The surface this binder covers runs from a short loop near the target's N-terminal end across the helices of its C-terminal half, mixing exposed hydrophobic side chains with charged ones. The target is an AlpA family phage regulatory protein from Vibrio, and the binder is an 80-residue minibinder with four helices.

Target sequence: MKLITLLQVKNLTGLSKTSIYKLMRNGCFPLNIKVGSRSSRWVENEVIEWSRIERLLSNFPEITSTQKRVNWGSVKRVFIS

Starting binder: MSEFERLRFYRRVYERLSPEERAEMRELIRAFLEARGDDERDRAAVRLVRAALRFLGLEATEEGIDDAFDFAQFFYAAEQ

Binder helix 1 lies against the target's G27–P30 loop and its E46–L57 stretch. Helix 2 meets target I63, T66 and V70, helix 3 continues toward F79, and helix 4 makes contacts from L56 to I80. Every structure and effect described here is computed, not measured. Each round makes substitutions in the parent, the best design so far, and is judged against it.

Round 1 makes F4→W and A60→P. F4, in helix 1, rests against target F29, P30 and W50 and shares a backbone hydrogen bond with G27, while A60, in a loop, touches target F79. With these substitutions, the binder is predicted to bind more avidly, and both are carried forward. W4 keeps the old contacts and adds target C28, E49 and I53, and P60 stays on F79. The larger indole probably covers this patch more fully, and proline may stiffen the loop, but their contributions cannot be separated.

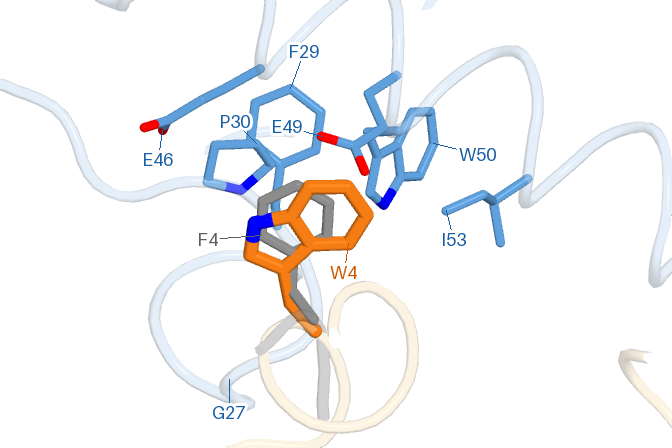
F4→W beside target F29, P30, W50 and I53, with the old side chain gray, the new one orange and target residues blue. Each close-up shows one of several predicted models, with close polar atoms joined by dashes; some don't hold up in repeat predictions, and the text doesn't count them.

Round 2 makes R8→K and I65→L. R8, in helix 1, forms salt bridges with target E46 and E49, and I65, in helix 4, sits against target W72, K76, F79 and I80. As a result of the pair, a great deal of predicted affinity is gained, and this variant becomes the parent. K8 keeps only the E46 bridge, and L65 has the same neighbours as isoleucine. Elsewhere, binder W4 gains a hydrogen bond to target E46, binder R11 is no longer near the like-charged target R52, and binder A77 leaves target F60. Leucine branches farther from the backbone and may fit better, or helix 1 may settle more favorably.

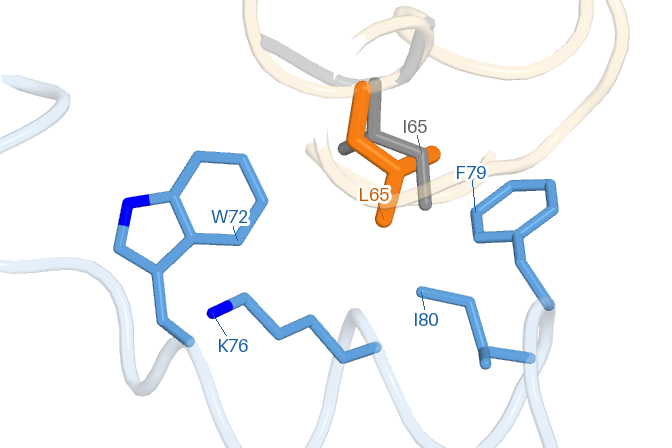
I65→L among target W72, K76, F79 and I80.

Round 3 makes R41→Y and L65→P. R41, in helix 3, touches target T66, V70 and the similarly positive R69, while L65 occupies the patch around target F79. If both are applied, binding is expected to go down sharply, so the parent stays. The binder can no longer be placed reliably. Proline lacks a backbone NH and plausibly disrupts helix 4, though the tyrosine may contribute.

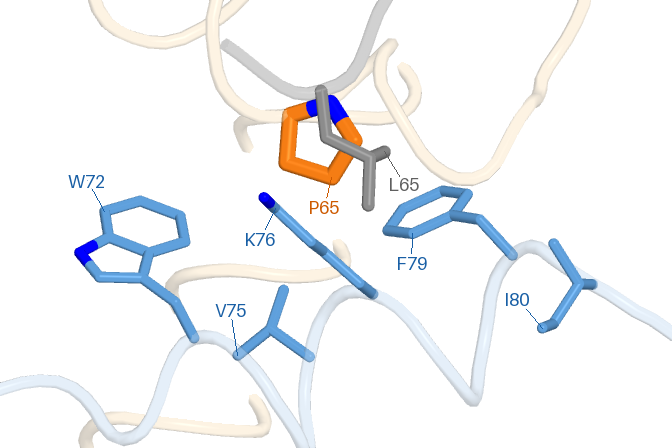
L65→P with target W72, K76, F79 and I80.

Round 4 makes I29→F and V46→F. I29, in helix 2, touches target I63, and V46, in helix 3, meets target V75, V78 and F79. As for this pair, the binder ends up binding far worse in the prediction, and neither is kept. No dependable bound arrangement emerges. Both sites are hydrophobic, but one or both may lack room for a ring.

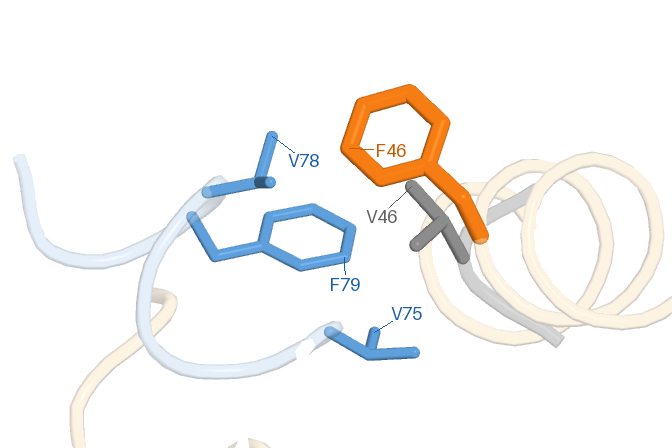
V46→F facing target V75, V78 and F79.

Round 5 makes E3→Q and R41→L. E3, in helix 1, touches target C28 and hydrogen-bonds to G27 backbone to backbone, while R41 lies along target T66, R69 and V70. This variant is predicted to bind about as tightly as the parent, which is retained. Q3 preserves both contacts, as suits an interaction made through the main chain. L41 keeps target R69 and V70, shedding both the T66 contact and the charge repulsion, changes that may offset each other.

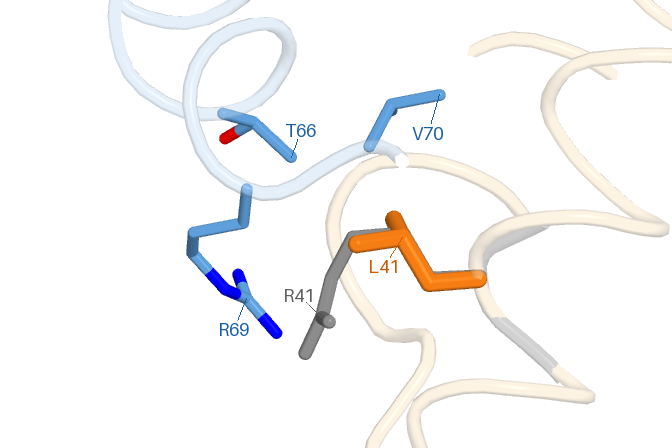
R41→L next to target T66, R69 and V70.

Round 6 makes L65→V and Q80→F. L65 contacts target W72, K76, F79 and I80, and the binder's terminal Q80 leans on target F60. With these changes, the binder is expected to bind much less avidly, and the parent stands. V65 reaches only K76 and F79, and F80 finds no lasting partner. Other contacts shift too: binder D66 gains a salt bridge to target K76, but binder Q73 loses its hydrogen bond to the target F60 backbone. Valine may be too short for this site, although it is not tested alone.

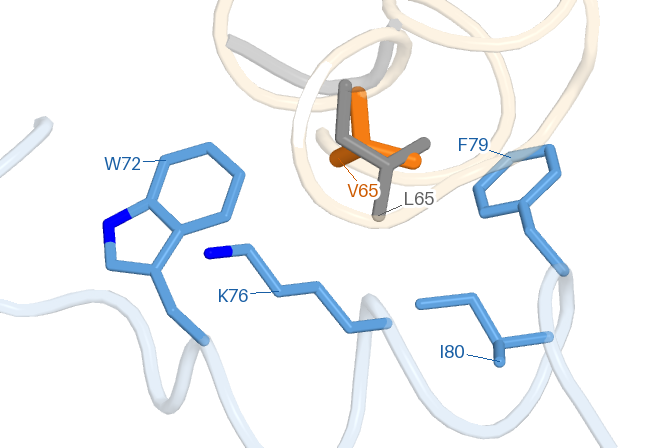
L65→V against target W72, K76, F79 and I80.

Round 7 makes W4→E and Y76→F. W4 covers target F29, P30, E49, W50 and I53 and hydrogen-bonds to G27 and E46. Y76, in helix 4, lies on target F60, E62 and I63. As a result of these substitutions, much of the computed affinity is lost, and both are dropped. The binder's position becomes uncertain. Glutamate removes a broad ring and brings negative charge near target E46 and E49, a likely cost, though the missing tyrosine hydroxyl could also matter.

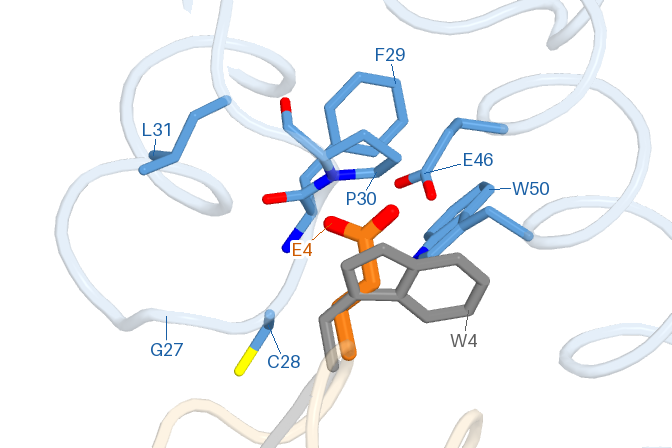
W4→E, with the variant laid onto the parent's pose, near target F29, P30, E46 and W50.

Round 8 makes R41→E, beside target T66, R69 and V70, and Y76→R, where the ring meets target F60, E62 and I63. If these are applied, predicted binding falls steeply, and the parent is unchanged. No trustworthy complex results, even though each new charge is opposite to that of a target neighbour. Losing aromatic packing at position 76 may outweigh any attraction.

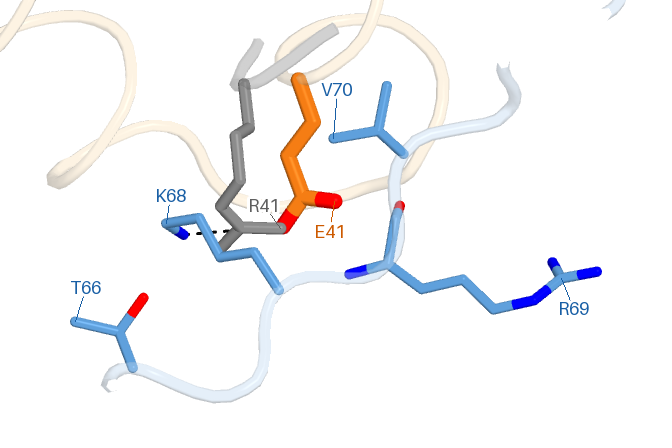
R41→E alongside target T66, K68, R69 and V70.

Round 9 makes F32→V and L33→M in helix 2. Both old residues touch target I63 and T66, with F32 also reaching V70 and L33 reaching E62. As for this combination, the modelled binder ends up binding far worse, and it is set aside. It has no well-defined placement. A smaller side chain next to a more flexible one may leave target I63 poorly covered.

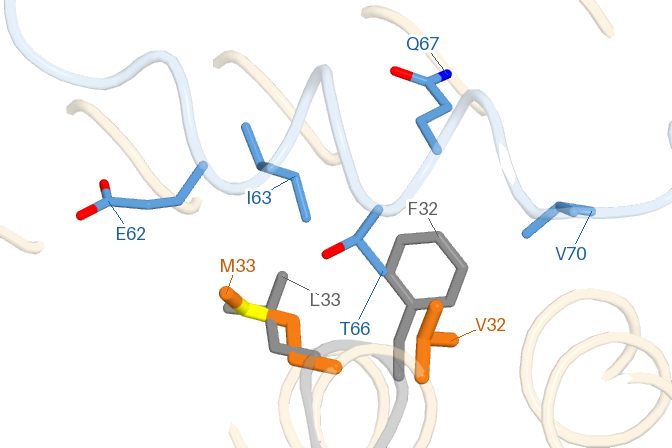
F32→V and L33→M opposite target E62, I63, T66 and V70.

Round 10 makes R41→Y and E62→M. R41 adjoins target T66, R69 and V70, while the binder's E62, in helix 4, touches target I80 and forms a salt bridge with K76. This variant is predicted to bind far less tightly than the parent and is discarded. The binder adopts a different pose, with Y41 on target R52 and M62 on target L57 and I63. Removing the salt bridge may help unsettle the original arrangement.

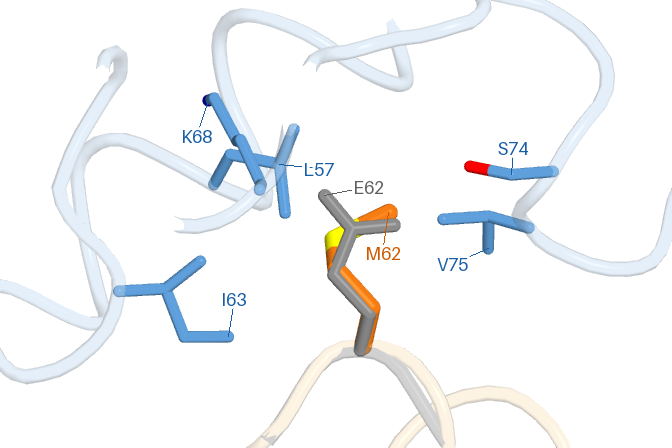
E62→M, with the old binder laid onto the new pose, near target L57, I63, K68, S74 and V75.

Round 11 makes D42→E and P60→A. D42, in helix 3, hydrogen-bonds to the backbone of target N71, and P60 rests on target F79. With both changes, the binder is expected to bind far less avidly, so neither survives. E42 bonds to target S74 instead, and A60 still touches F79. Binder A45 loses target V70, and binder L65 loses target W72. The longer acid may nudge helix 3 out of place, while alanine may loosen the loop.

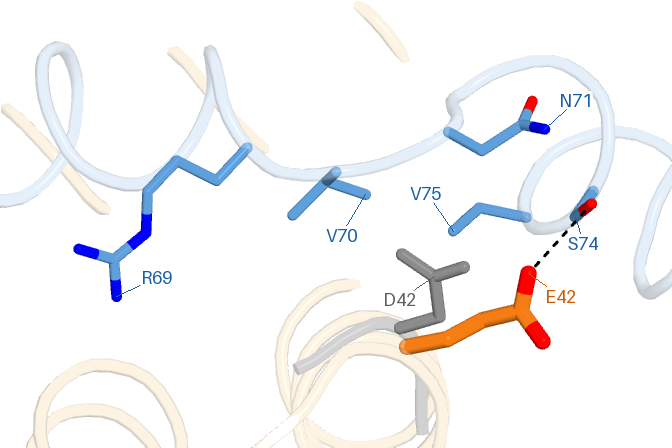
D42→E near target V70, N71 and S74.

Round 12 makes E3→V, at the contact with target G27 and C28, and Y76→K, at the contact with target F60, E62 and I63. As a result, predicted affinity drops greatly, and the parent remains. The binding arrangement is unresolved. Lysine, like arginine, may be a poor replacement for a flat ring here, though valine could also weaken the start of helix 1.

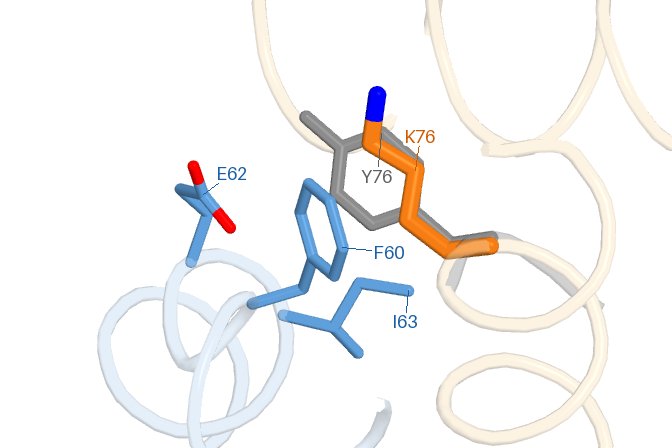
Y76→K beside target F60, E62 and I63.

Round 13 makes T61→F and L65→Y. T61, in a loop, only grazes target I80, whereas L65 sits among target W72, K76, F79 and I80. If the pair is applied, computed binding goes down markedly, and it is not adopted. F61 makes no consistent contact, and Y65 retains only K76 and F79. Binder L53 also loses its packing on target F79, as does binder E62 on target K76. Tyrosine may be too bulky, pushing its neighbours off the surface.

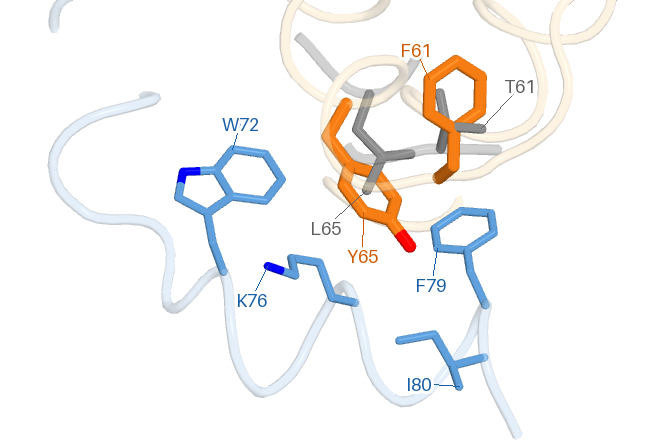
L65→Y and T61→F with target W72, K76, F79 and I80.

Round 14 makes F32→H and A45→L. F32 covers target I63, T66 and V70, and A45, in helix 3, also touches V70. As for these substitutions, the binder is predicted to end up binding much worse, and both are left behind. The complex is too uncertain to read contacts from. Histidine may be too polar for the patch, or leucine too large for alanine's space.

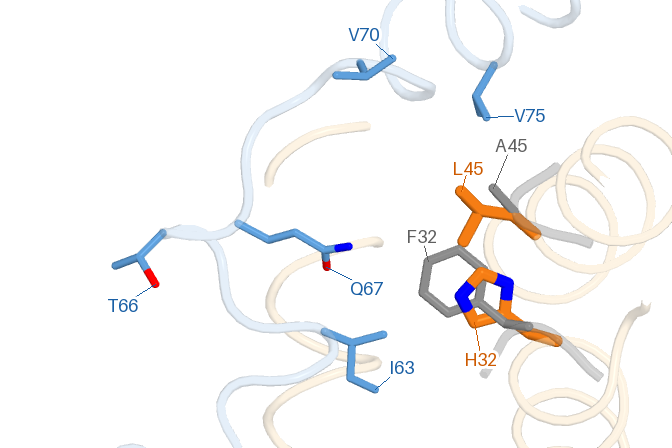
F32→H and A45→L around target I63, T66 and V70.

Round 15 makes L33→M and R41→Q. L33 meets target E62, I63 and T66, and R41 meets target T66, R69 and V70. The variant is expected to bind much less tightly than the parent, which carries on. No reliable pose is found. L33→M also appears in round 9, which casts suspicion on methionine without isolating it.

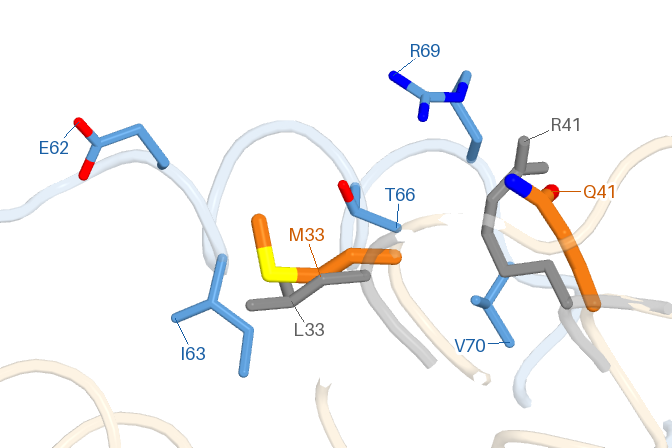
L33→M and R41→Q along target E62, I63, T66, R69 and V70.

Round 16 makes P60→D and E62→M. P60 touches target F79, and binder E62 pairs with target K76 and touches I80. With this pair, the modelled binder binds far less avidly, and the parent is kept. D60 still meets F79, and M62 touches K76 without the salt bridge or the I80 contact. The lost charge pair, a carboxylate against a hydrophobic ring, or both could explain the drop.

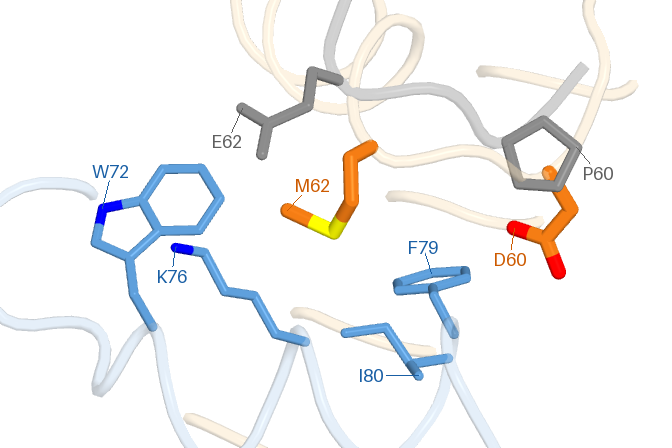
E62→M and P60→D near target K76, F79 and I80.

Round 17 makes D42→L and A77→L. D42 holds the backbone of target N71, and A77, in helix 4, lies against target L56 and L57. As a result of the two leucines, a large share of predicted affinity is lost, and neither is retained. The binder has no settled position. Leucine cannot make aspartate's side-chain hydrogen bond, and at position 77 it may crowd the target helix.

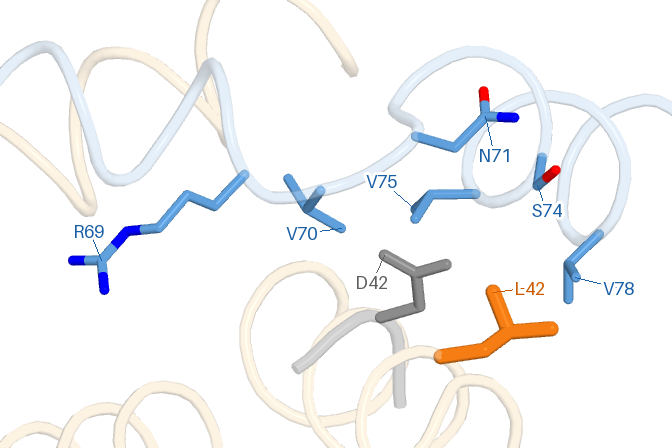
D42→L facing target V70, N71, S74 and V75.

Round 18 makes E3→R and V49→A. E3 contacts target G27 and C28, and V49, in helix 3, touches target F79. If both are applied, binding is predicted to go up, and the variant becomes the parent. R3 keeps the loop contacts and adds a salt bridge to target E54, while A49 still touches F79. Binder F32 gains target Q67, and binder L65 loses target W72. The new charge pair is a plausible cause, though the smaller alanine may also let the helices settle differently.

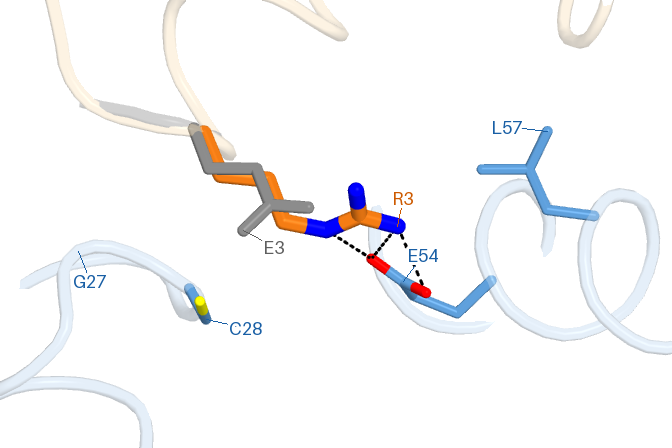
E3→R with target G27, C28, E54 and L57.

The round 18 design is the best overall and is predicted to bind far better than the start. It carries E3→R, F4→W, R8→K, V49→A, A60→P and I65→L.

Final binder: MSRWERLKFYRRVYERLSPEERAEMRELIRAFLEARGDDERDRAAVRLARAALRFLGLEPTEEGLDDAFDFAQFFYAAEQ

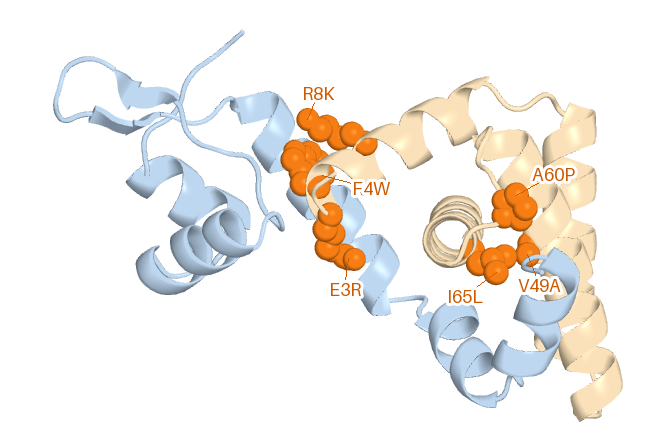
The whole final complex, with the target pale blue, the binder pale orange and side chains that differ from the start as orange spheres.

Because substitutions come in pairs, the preference at any single position is an inference. On binder helix 1, the predictions favor tryptophan at position 4, over target F29, P30 and W50, surrounded by positive side chains at 3, 8 and 11 that pair with target E54, E46 and E49. Across target F60, I63 and V70, they favor keeping binder I29, F32, L33 and Y76 for hydrophobic packing, alanines at 45 and 77, and the short acid D42 for the target N71 backbone. Around target F79, they favor binder V46, A49, P60 and L65, with an acid at 62 to meet target K76.

The predictions disfavor variants that replace the rings at binder positions 4 or 76 with charges, shrink F32 or make it polar, enlarge 29, 45, 46 or 77, or remove the acid at 62. They also disfavor those with proline, valine or tyrosine at 65, suggesting that this target wants hydrophobic side chains of closely matched size and shape, with complementary charges at their edges.